We start with a nanobody that rests its CDR loops and part of its framework against the strands and loops of our target, a helix-turn-helix type 11 domain-containing protein from Halobacteria. Every structure and binding effect here is inferred by computation, not observed.

The target: MSDGPGRKPTVTDDDILDIFRSSSDPVLTTSEVASHFDITHRGVRDRLEKLEQEGILECKKVGARGMVWWYPGNTSTR

The starting design: DVQLVESGGGLVQAGGSLRLSCAASGFTIRNAWMYWGRQAPGKGREWVSGIIGGDGTLAYASSVKGRFTISRDNAKNTLYLQMNNLKPEDTALYYCARVQYDEESGDLERYWGQGTQVTVSS

The two are predicted to dock like this:
């Protein structure tokens, strides 16, 4: 939860969702999301999977190792 | 050369319907990844609906689910978006896109049409 000196920065759920809110492309690969952060591809993937399990993002497997993600609620005007 | 040409936009009253078309050339749409996006003035691009991956998986943004239907006609090489129960917030430039997943880079390569304007009055 808390960060202190010398710790690796934590990427939050909101940091991830902000990528989708600000991106010119509404469908993003894991690599495209990860390019915005100084953490591992796996670290970003773990965050994205958590958001998908929570029903916030949706995803689809692509190619041998790839995944694409989208944020259905981002376009909500509720 | 890949070319995507959208048509079918126009001015419509709220509650009305429109059918958008995206005529593709330079590739066969049969197994292609394709989607519709839209962009309202002063806003970023918003994904609307797509045929994602090689298996033809259909997906929709929450704001359009149940109102919009994506489809394709392989014989005409054309992608469609049937839009029902239109709302003023659906007002935007609608464009189709062809995407390819690049295994080496792990990124999507994207090609966009010029778009067709949809304006929904209240």
């Amino acid at each position: 939860m808390s960060d202190g000196p010398g710790r690796k920065p934590t990427v939050t759920d909101d940091d991830i969702l902000d990528i989708f809110r600000s991106s010119s492309d509404p469908v993003l690969t894991t690599s495209e999301v990860a390019s915005h952060f100084d953490i591992t591809h796996r670290g970003v993937r773990d965050r994205l999977e958590k958001l998908e399990q929570e029903g916030i993002l949706e995803c689809k497997k692509v190619g041998a190792r790839g995944m694409v993600w989208w944020y259905p609620g981002n376009t909500s005007t509720r | 050369d890949v070319q995507l040409v959208e048509s079918g936009g126009g001015l419509v009253q709220a509650g009305g319907s429109l059918r958008l078309s995206c005529a593709a050339s330079g590739f066969t749409i049969r197994n292609a990844w394709m989607y519709w996006g839209r962009q309202a003035p002063g806003k970023g691009r918003e994904w609307v609906s797509g045929i994602i991956g090689g298996d033809g998986t259909l997906a929709y943004a929450s704001s359009v689910k149940g109102r919009f239907t994506i489809s394709r006609d392989n014989a005409k090489n054309t992608l469609y978006l049937q839009m029902n129960n239109l709302k003023p917030e659906d007002t935007a430039l609608y464009y189709c896109a062809r995407v390819q997943y690049d295994e080496e880079s792990g990124d999507l390569e994207r090609y966009w049409g010029q778009g067709t304007q949809v304006t929904v009055s209240s």

Numbering runs sequentially along each chain, not by an antibody scheme. The binder's Trp33, Tyr101 and Leu108 cover a patch around target Thr29, Val62 and Val68. CDR2 meets target Lys60 and Trp70, binder Tyr35 and Trp47 lean on target Pro26, and binder Arg110 pairs with target Asp25 and Glu32. We compare each variant with the best design so far, the parent sequence.

## Ile52Arg + Asp55Ile

The predicted interface for Ile52Arg + Asp55Ile is worse than that of the parent sequence. Ile52 sits against target Lys60 and Trp70, and Asp55 forms a salt bridge with that lysine. The variant has no reliable pose, but removing an acid and adding a positive charge beside a lysine is plausibly unfavorable.

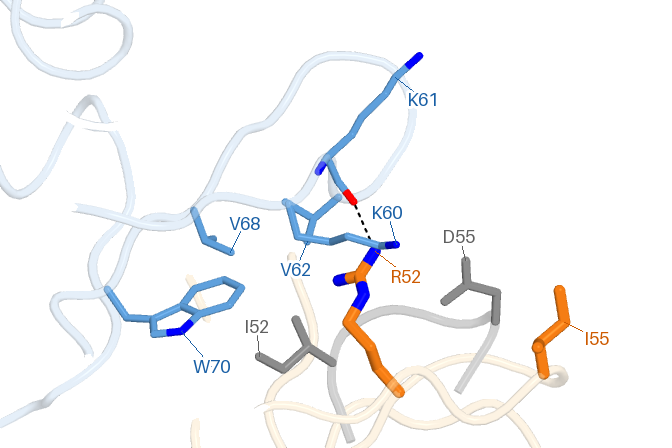
Ile52Arg + Asp55Ile, with old side chains in gray, new ones in orange, and target residues, including Lys60 and Trp70, in blue. Each close-up shows one of several predicted models, with close polar atoms joined by dashes; the discussion ignores those that don't recur across predictions.

## Tyr35Trp

The predicted affinity of Tyr35Trp comes out ahead. The tyrosine lies on target Pro26, whereas the larger indole spans Asp25 and Val27, perhaps filling the space along this loop better. Binder Trp47 also gains a backbone hydrogen bond to target Ser24, and CDR3 gains hydrogen bonds to target Ser31. We carry this change forward.

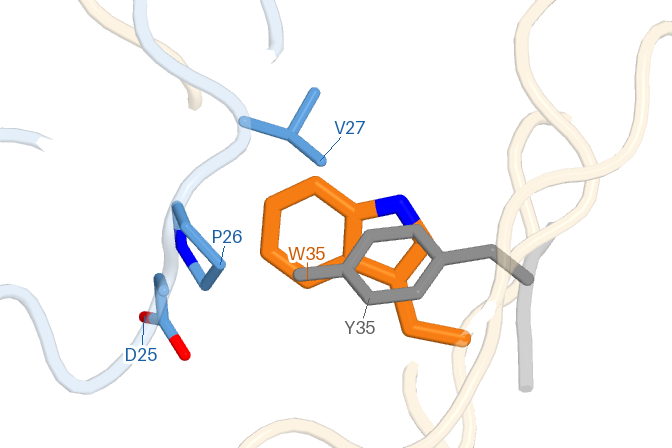
Tyr35Trp beside target Asp25, Pro26 and Val27.

## Gly106Ser

With Gly106Ser, modelled binding drops. The backbone hydrogen bond to target Thr29 survives, but binder Ser105 and Asp107 lose their bonds to target Ser31, and binder Arg45 loses its salt bridge to target Asp25. Glycine may allow a loop shape that a side chain disturbs.

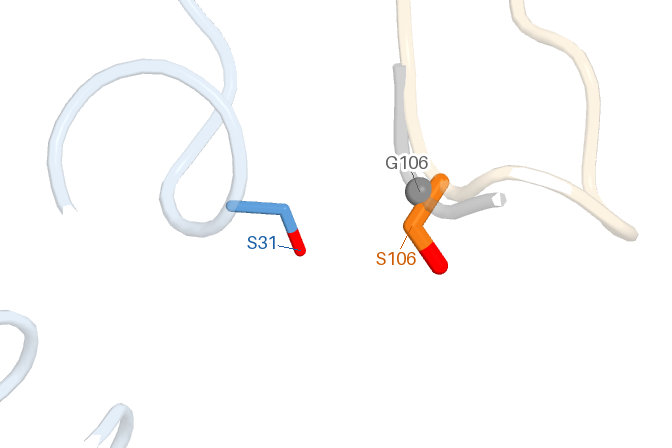
Gly106Ser near target Ser31.

## Trp35Tyr + Gly53Asp

The binder bearing Trp35Tyr + Gly53Asp is expected to hold less tightly than the parent sequence. Asp53 adds a salt bridge to target Lys60, while Tyr35 hydrogen-bonds to target Asp25 but gives up Val27. The new polar contacts apparently cannot repay what is lost, including binder Arg45's salt bridge.

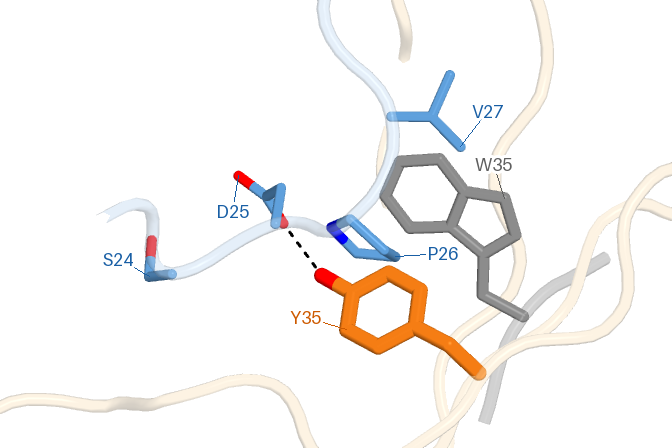
Trp35Tyr along target Ser24 to Val27.

## Trp35Arg + Glu103Thr

Prediction places Trp35Arg + Glu103Thr far below the parent sequence. It removes both the indole on target Asp25 and Val27 and the CDR3 glutamate that bonds to the backbone of target Ala64. No dependable pose emerges, and we cannot divide the blame.

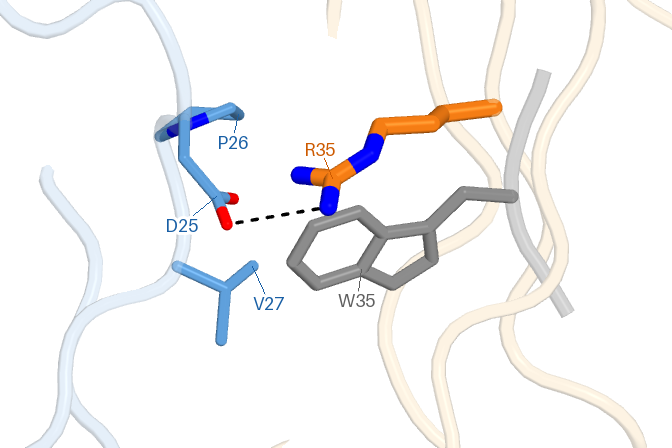
Trp35Arg with target Asp25, Pro26 and Val27.

## Asp107Gly + Leu108Tyr

For Asp107Gly + Leu108Tyr, the computed interface is far worse. In the parent sequence, Asp107 bonds to target Ser31, while Leu108 touches target Thr29 and makes a backbone hydrogen bond to Glu32. The variant cannot be placed with confidence; a looser loop or an oversized ring could be responsible.

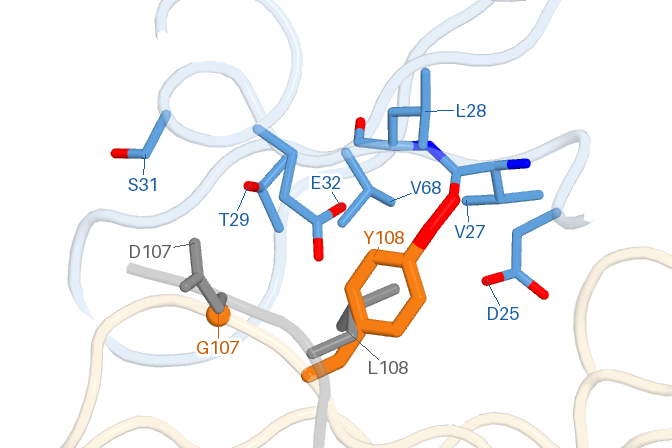
Asp107Gly + Leu108Tyr among target Thr29, Ser31, Glu32 and Val68.

## Asp107Tyr

In predicted affinity, Asp107Tyr comes out ahead. The aspartate bonds to target Ser31 but puts a negative charge close to target Glu32. Tyrosine lies against both helix residues, probably relieving the repulsion while adding contact surface. It joins the parent sequence.

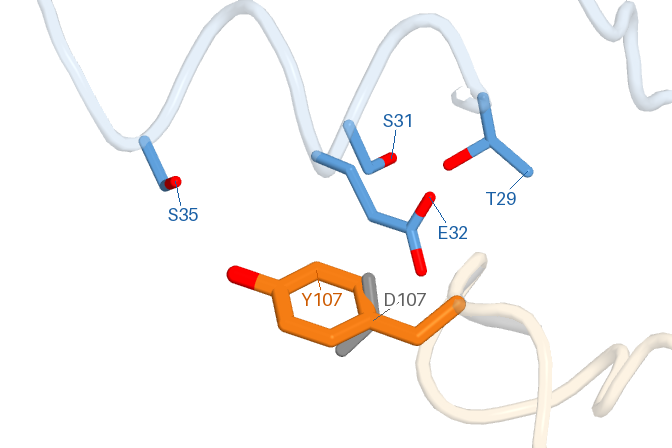
Asp107Tyr beside target Ser31, Glu32 and Ser35.

## Ser105Ile + Arg110Lys

With Ser105Ile + Arg110Lys, modelled binding rises. Position 105 only grazes target Ser31 either way. Lys110 keeps the salt bridge to target Asp25 but drops arginine's links to Glu32 and the Val27 backbone. These contacts do not explain the gain, and we carry both changes forward without crediting either alone.

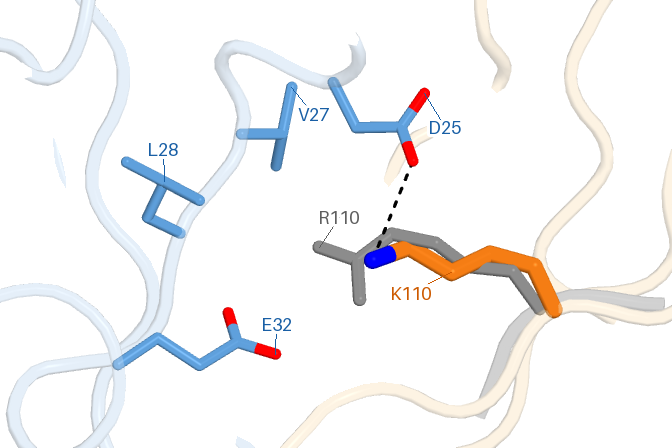
Arg110Lys with target Asp25, Val27 and Glu32.

## Thr57Tyr

The binder bearing Thr57Tyr is expected to hold about as tightly as the parent sequence. This CDR2 position swaps a hydrogen bond to target Lys60 for one to Glu58, plus contact with Trp70. It looks like an even trade, and Thr57 stays.

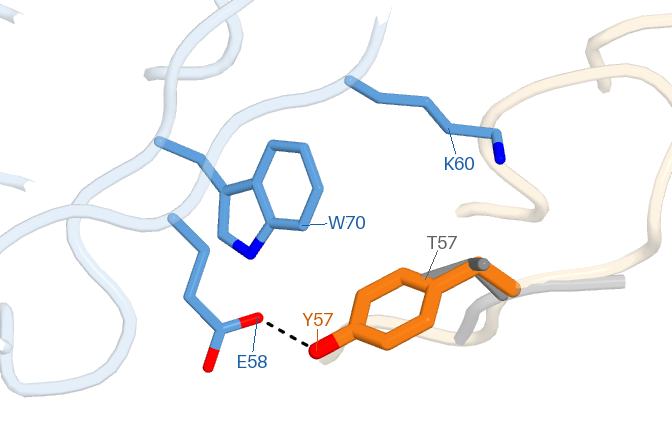
Thr57Tyr near target Glu58, Lys60 and Trp70.

## Thr57Trp + Gly106Thr

Computation ranks Thr57Trp + Gly106Thr below the parent sequence. Trp57 reaches target Trp70 and Arg78 but loses the bond to Lys60, while Thr106 adds a bond to target Ser31. Losing glycine may again be costly, though this pair does not isolate it.

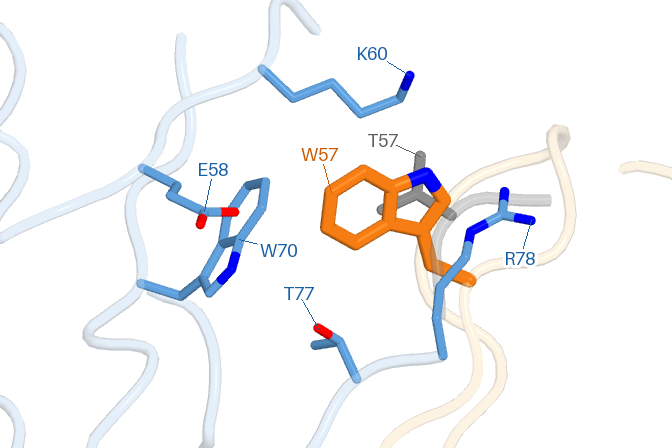
Thr57Trp with target Lys60, Trp70 and Arg78.

## Leu108His

The predicted interface for Leu108His is far worse. In the parent sequence, leucine nestles among target Val27, Thr29 and Val68. The variant gives no trustworthy pose, but a polar ring probably suits that largely nonpolar patch poorly.

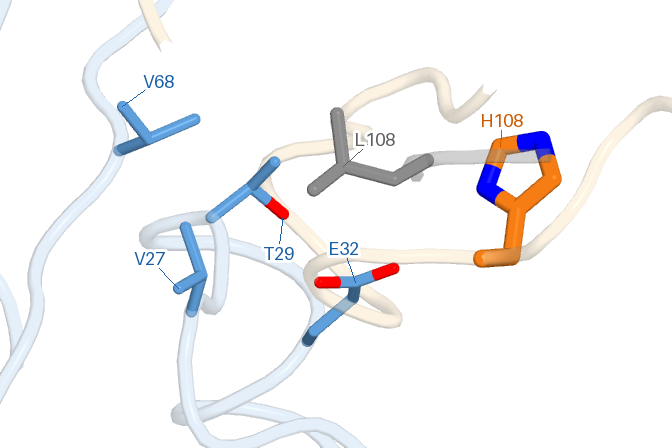
Leu108His laid onto the pose of the parent sequence, with target Val27, Thr29 and Val68.

## Glu103His + Tyr107Asp

The computed affinity of Glu103His + Tyr107Asp falls far behind. Glu103 bonds to the backbone of target Ala64 and Arg65, whereas histidine finds no lasting contact. Asp107 also returns a negative charge to the neighborhood of target Glu32, so both changes plausibly hurt.

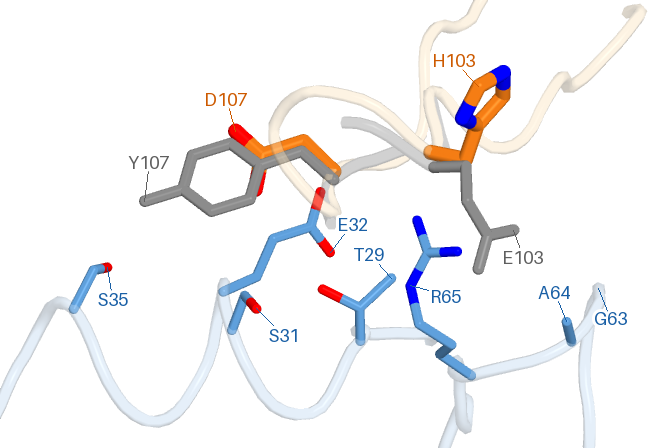
Glu103His + Tyr107Asp with target Ser31, Glu32, Ala64 and Arg65.

## Leu58His + Tyr101Asn

With Leu58His + Tyr101Asn, modelled binding drops sharply. Position 58 stays at the fringe of the interface. Tyr101 covers target Thr29, Val62, Gly63 and Gly66, but asparagine merely brushes the first two, and binder Glu103 loses contacts too. The missing ring is the likelier cause, though it is not tested alone.

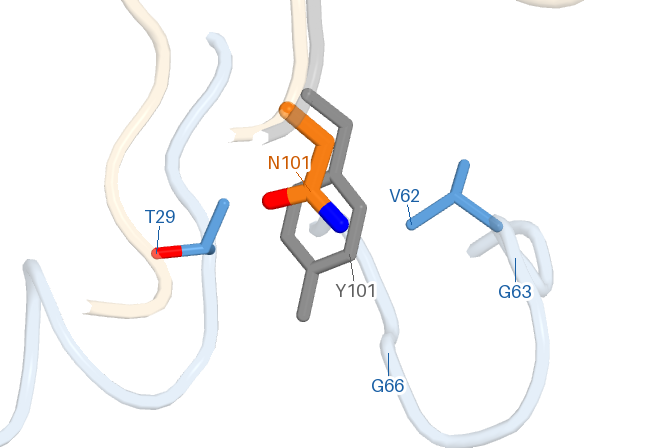
Tyr101Asn facing target Thr29, Val62, Gly63 and Gly66.

## Trp35Tyr + Gly106Glu

The binder bearing Trp35Tyr + Gly106Glu is predicted to engage less tightly. Tyr35 bonds to target Asp25 and Glu106 to target Ser31, but the indole's packing goes, along with the links from binder Arg45 and Trp47 to target Asp25 and Ser24. Again, added hydrogen bonds seem not to compensate.

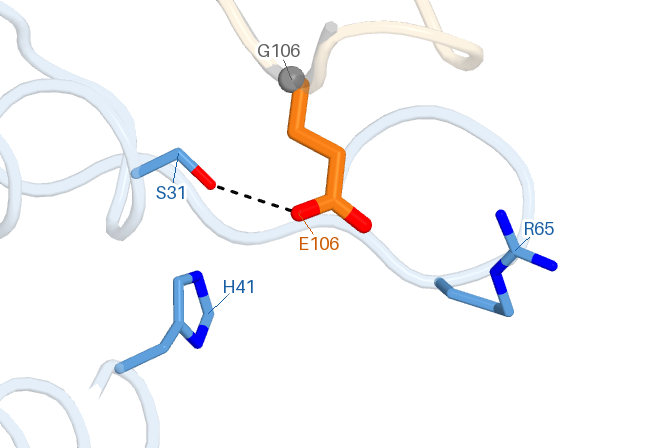
Gly106Glu near target Ser31, His41 and Arg65.

## Tyr101Leu + Tyr107Ser

Prediction puts Tyr101Leu + Tyr107Ser far below the parent sequence. Leu101 retains only target Val62, and Ser107 only target Glu32. Binder Glu103 also loses part of its hold. The smaller side chains probably cannot cover what the two rings do.

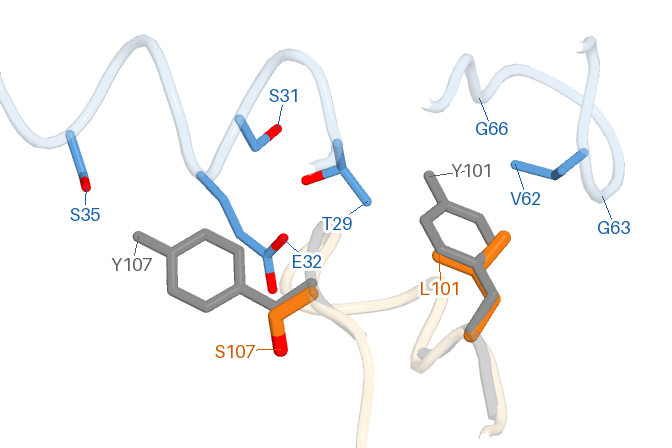
Tyr101Leu + Tyr107Ser with target Ser31, Glu32, Val62 and Gly63.

## Glu103Trp

The computed interface for Glu103Trp is worse. Tryptophan rests on target Val62 and Gly63 but loses the backbone bonds to Ala64 and Arg65. A carboxylate can accept hydrogen bonds from backbone amides, which an indole cannot, and that may be the difference.

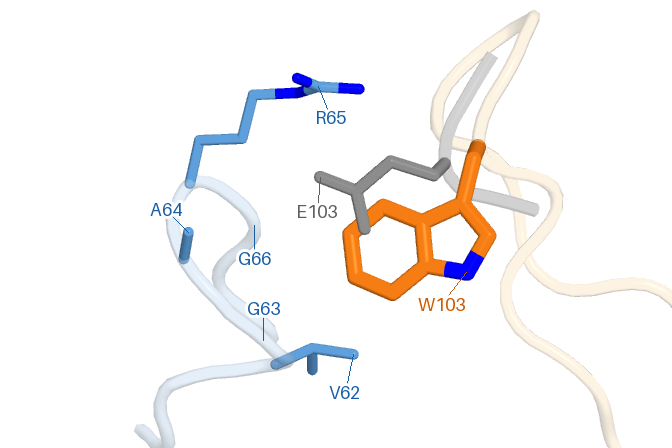
Glu103Trp along target Val62 to Gly66.

## Glu103His

The predicted affinity of Glu103His comes out behind. Histidine just skims target Gly63, the backbone bonds vanish, and binder Tyr101 slips off Gly63. The loss is smaller than with Glu103His + Tyr107Asp, suggesting that the aspartate carries its own cost.

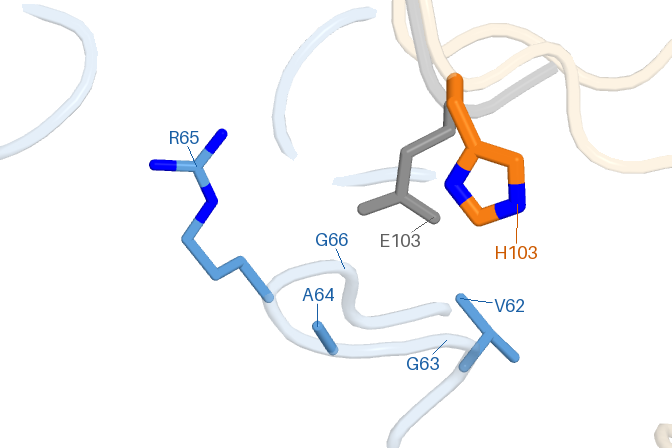
Glu103His beside target Gly63, Ala64 and Arg65.

## What this target wants

The best design of the series carries Tyr35Trp + Ser105Ile + Asp107Tyr + Arg110Lys. Its predicted binding is far better than the starting design's, with moderate confidence in the modelled interface.

Its sequence: DVQLVESGGGLVQAGGSLRLSCAASGFTIRNAWMWWGRQAPGKGREWVSGIIGGDGTLAYASSVKGRFTISRDNAKNTLYLQMNNLKPEDTALYYCARVQYDEEIGYLEKYWGQGTQVTVSS

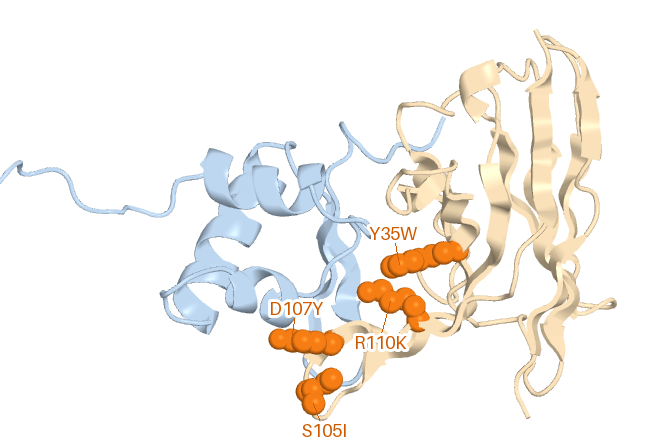
The final complex, with the target in pale blue, the binder in pale orange, and side chains that differ from the start as orange spheres.

So what do the predictions favor? In CDR3, they favor a broad ring at 101 over target Val62 and Gly63, glutamate at 103 for the backbone of target Ala64 and Arg65, and glycine at 106. They also favor tyrosine at 107 against target Ser31 and Glu32, and leucine at 108 on the patch around target Val27 and Val68. Ile105 and Lys110 are supported only as a pair, with the lysine meeting target Asp25.

Outside CDR3, they prefer tryptophan at 35 on target Asp25 and Val27, with binder Arg45 and Trp47 holding the same loop. Nonpolar Ile52 and acidic Asp55, tested only together, appear to suit target Trp70 and Lys60, while binder position 57 accepts threonine or tyrosine.

The predictions argue against an acid at 107, histidine at 108, smaller replacements for the interface rings, and giving up Glu103's backbone bonds. They also caution us that a new hydrogen bond or salt bridge need not repay the packing or loop shape lost along the way.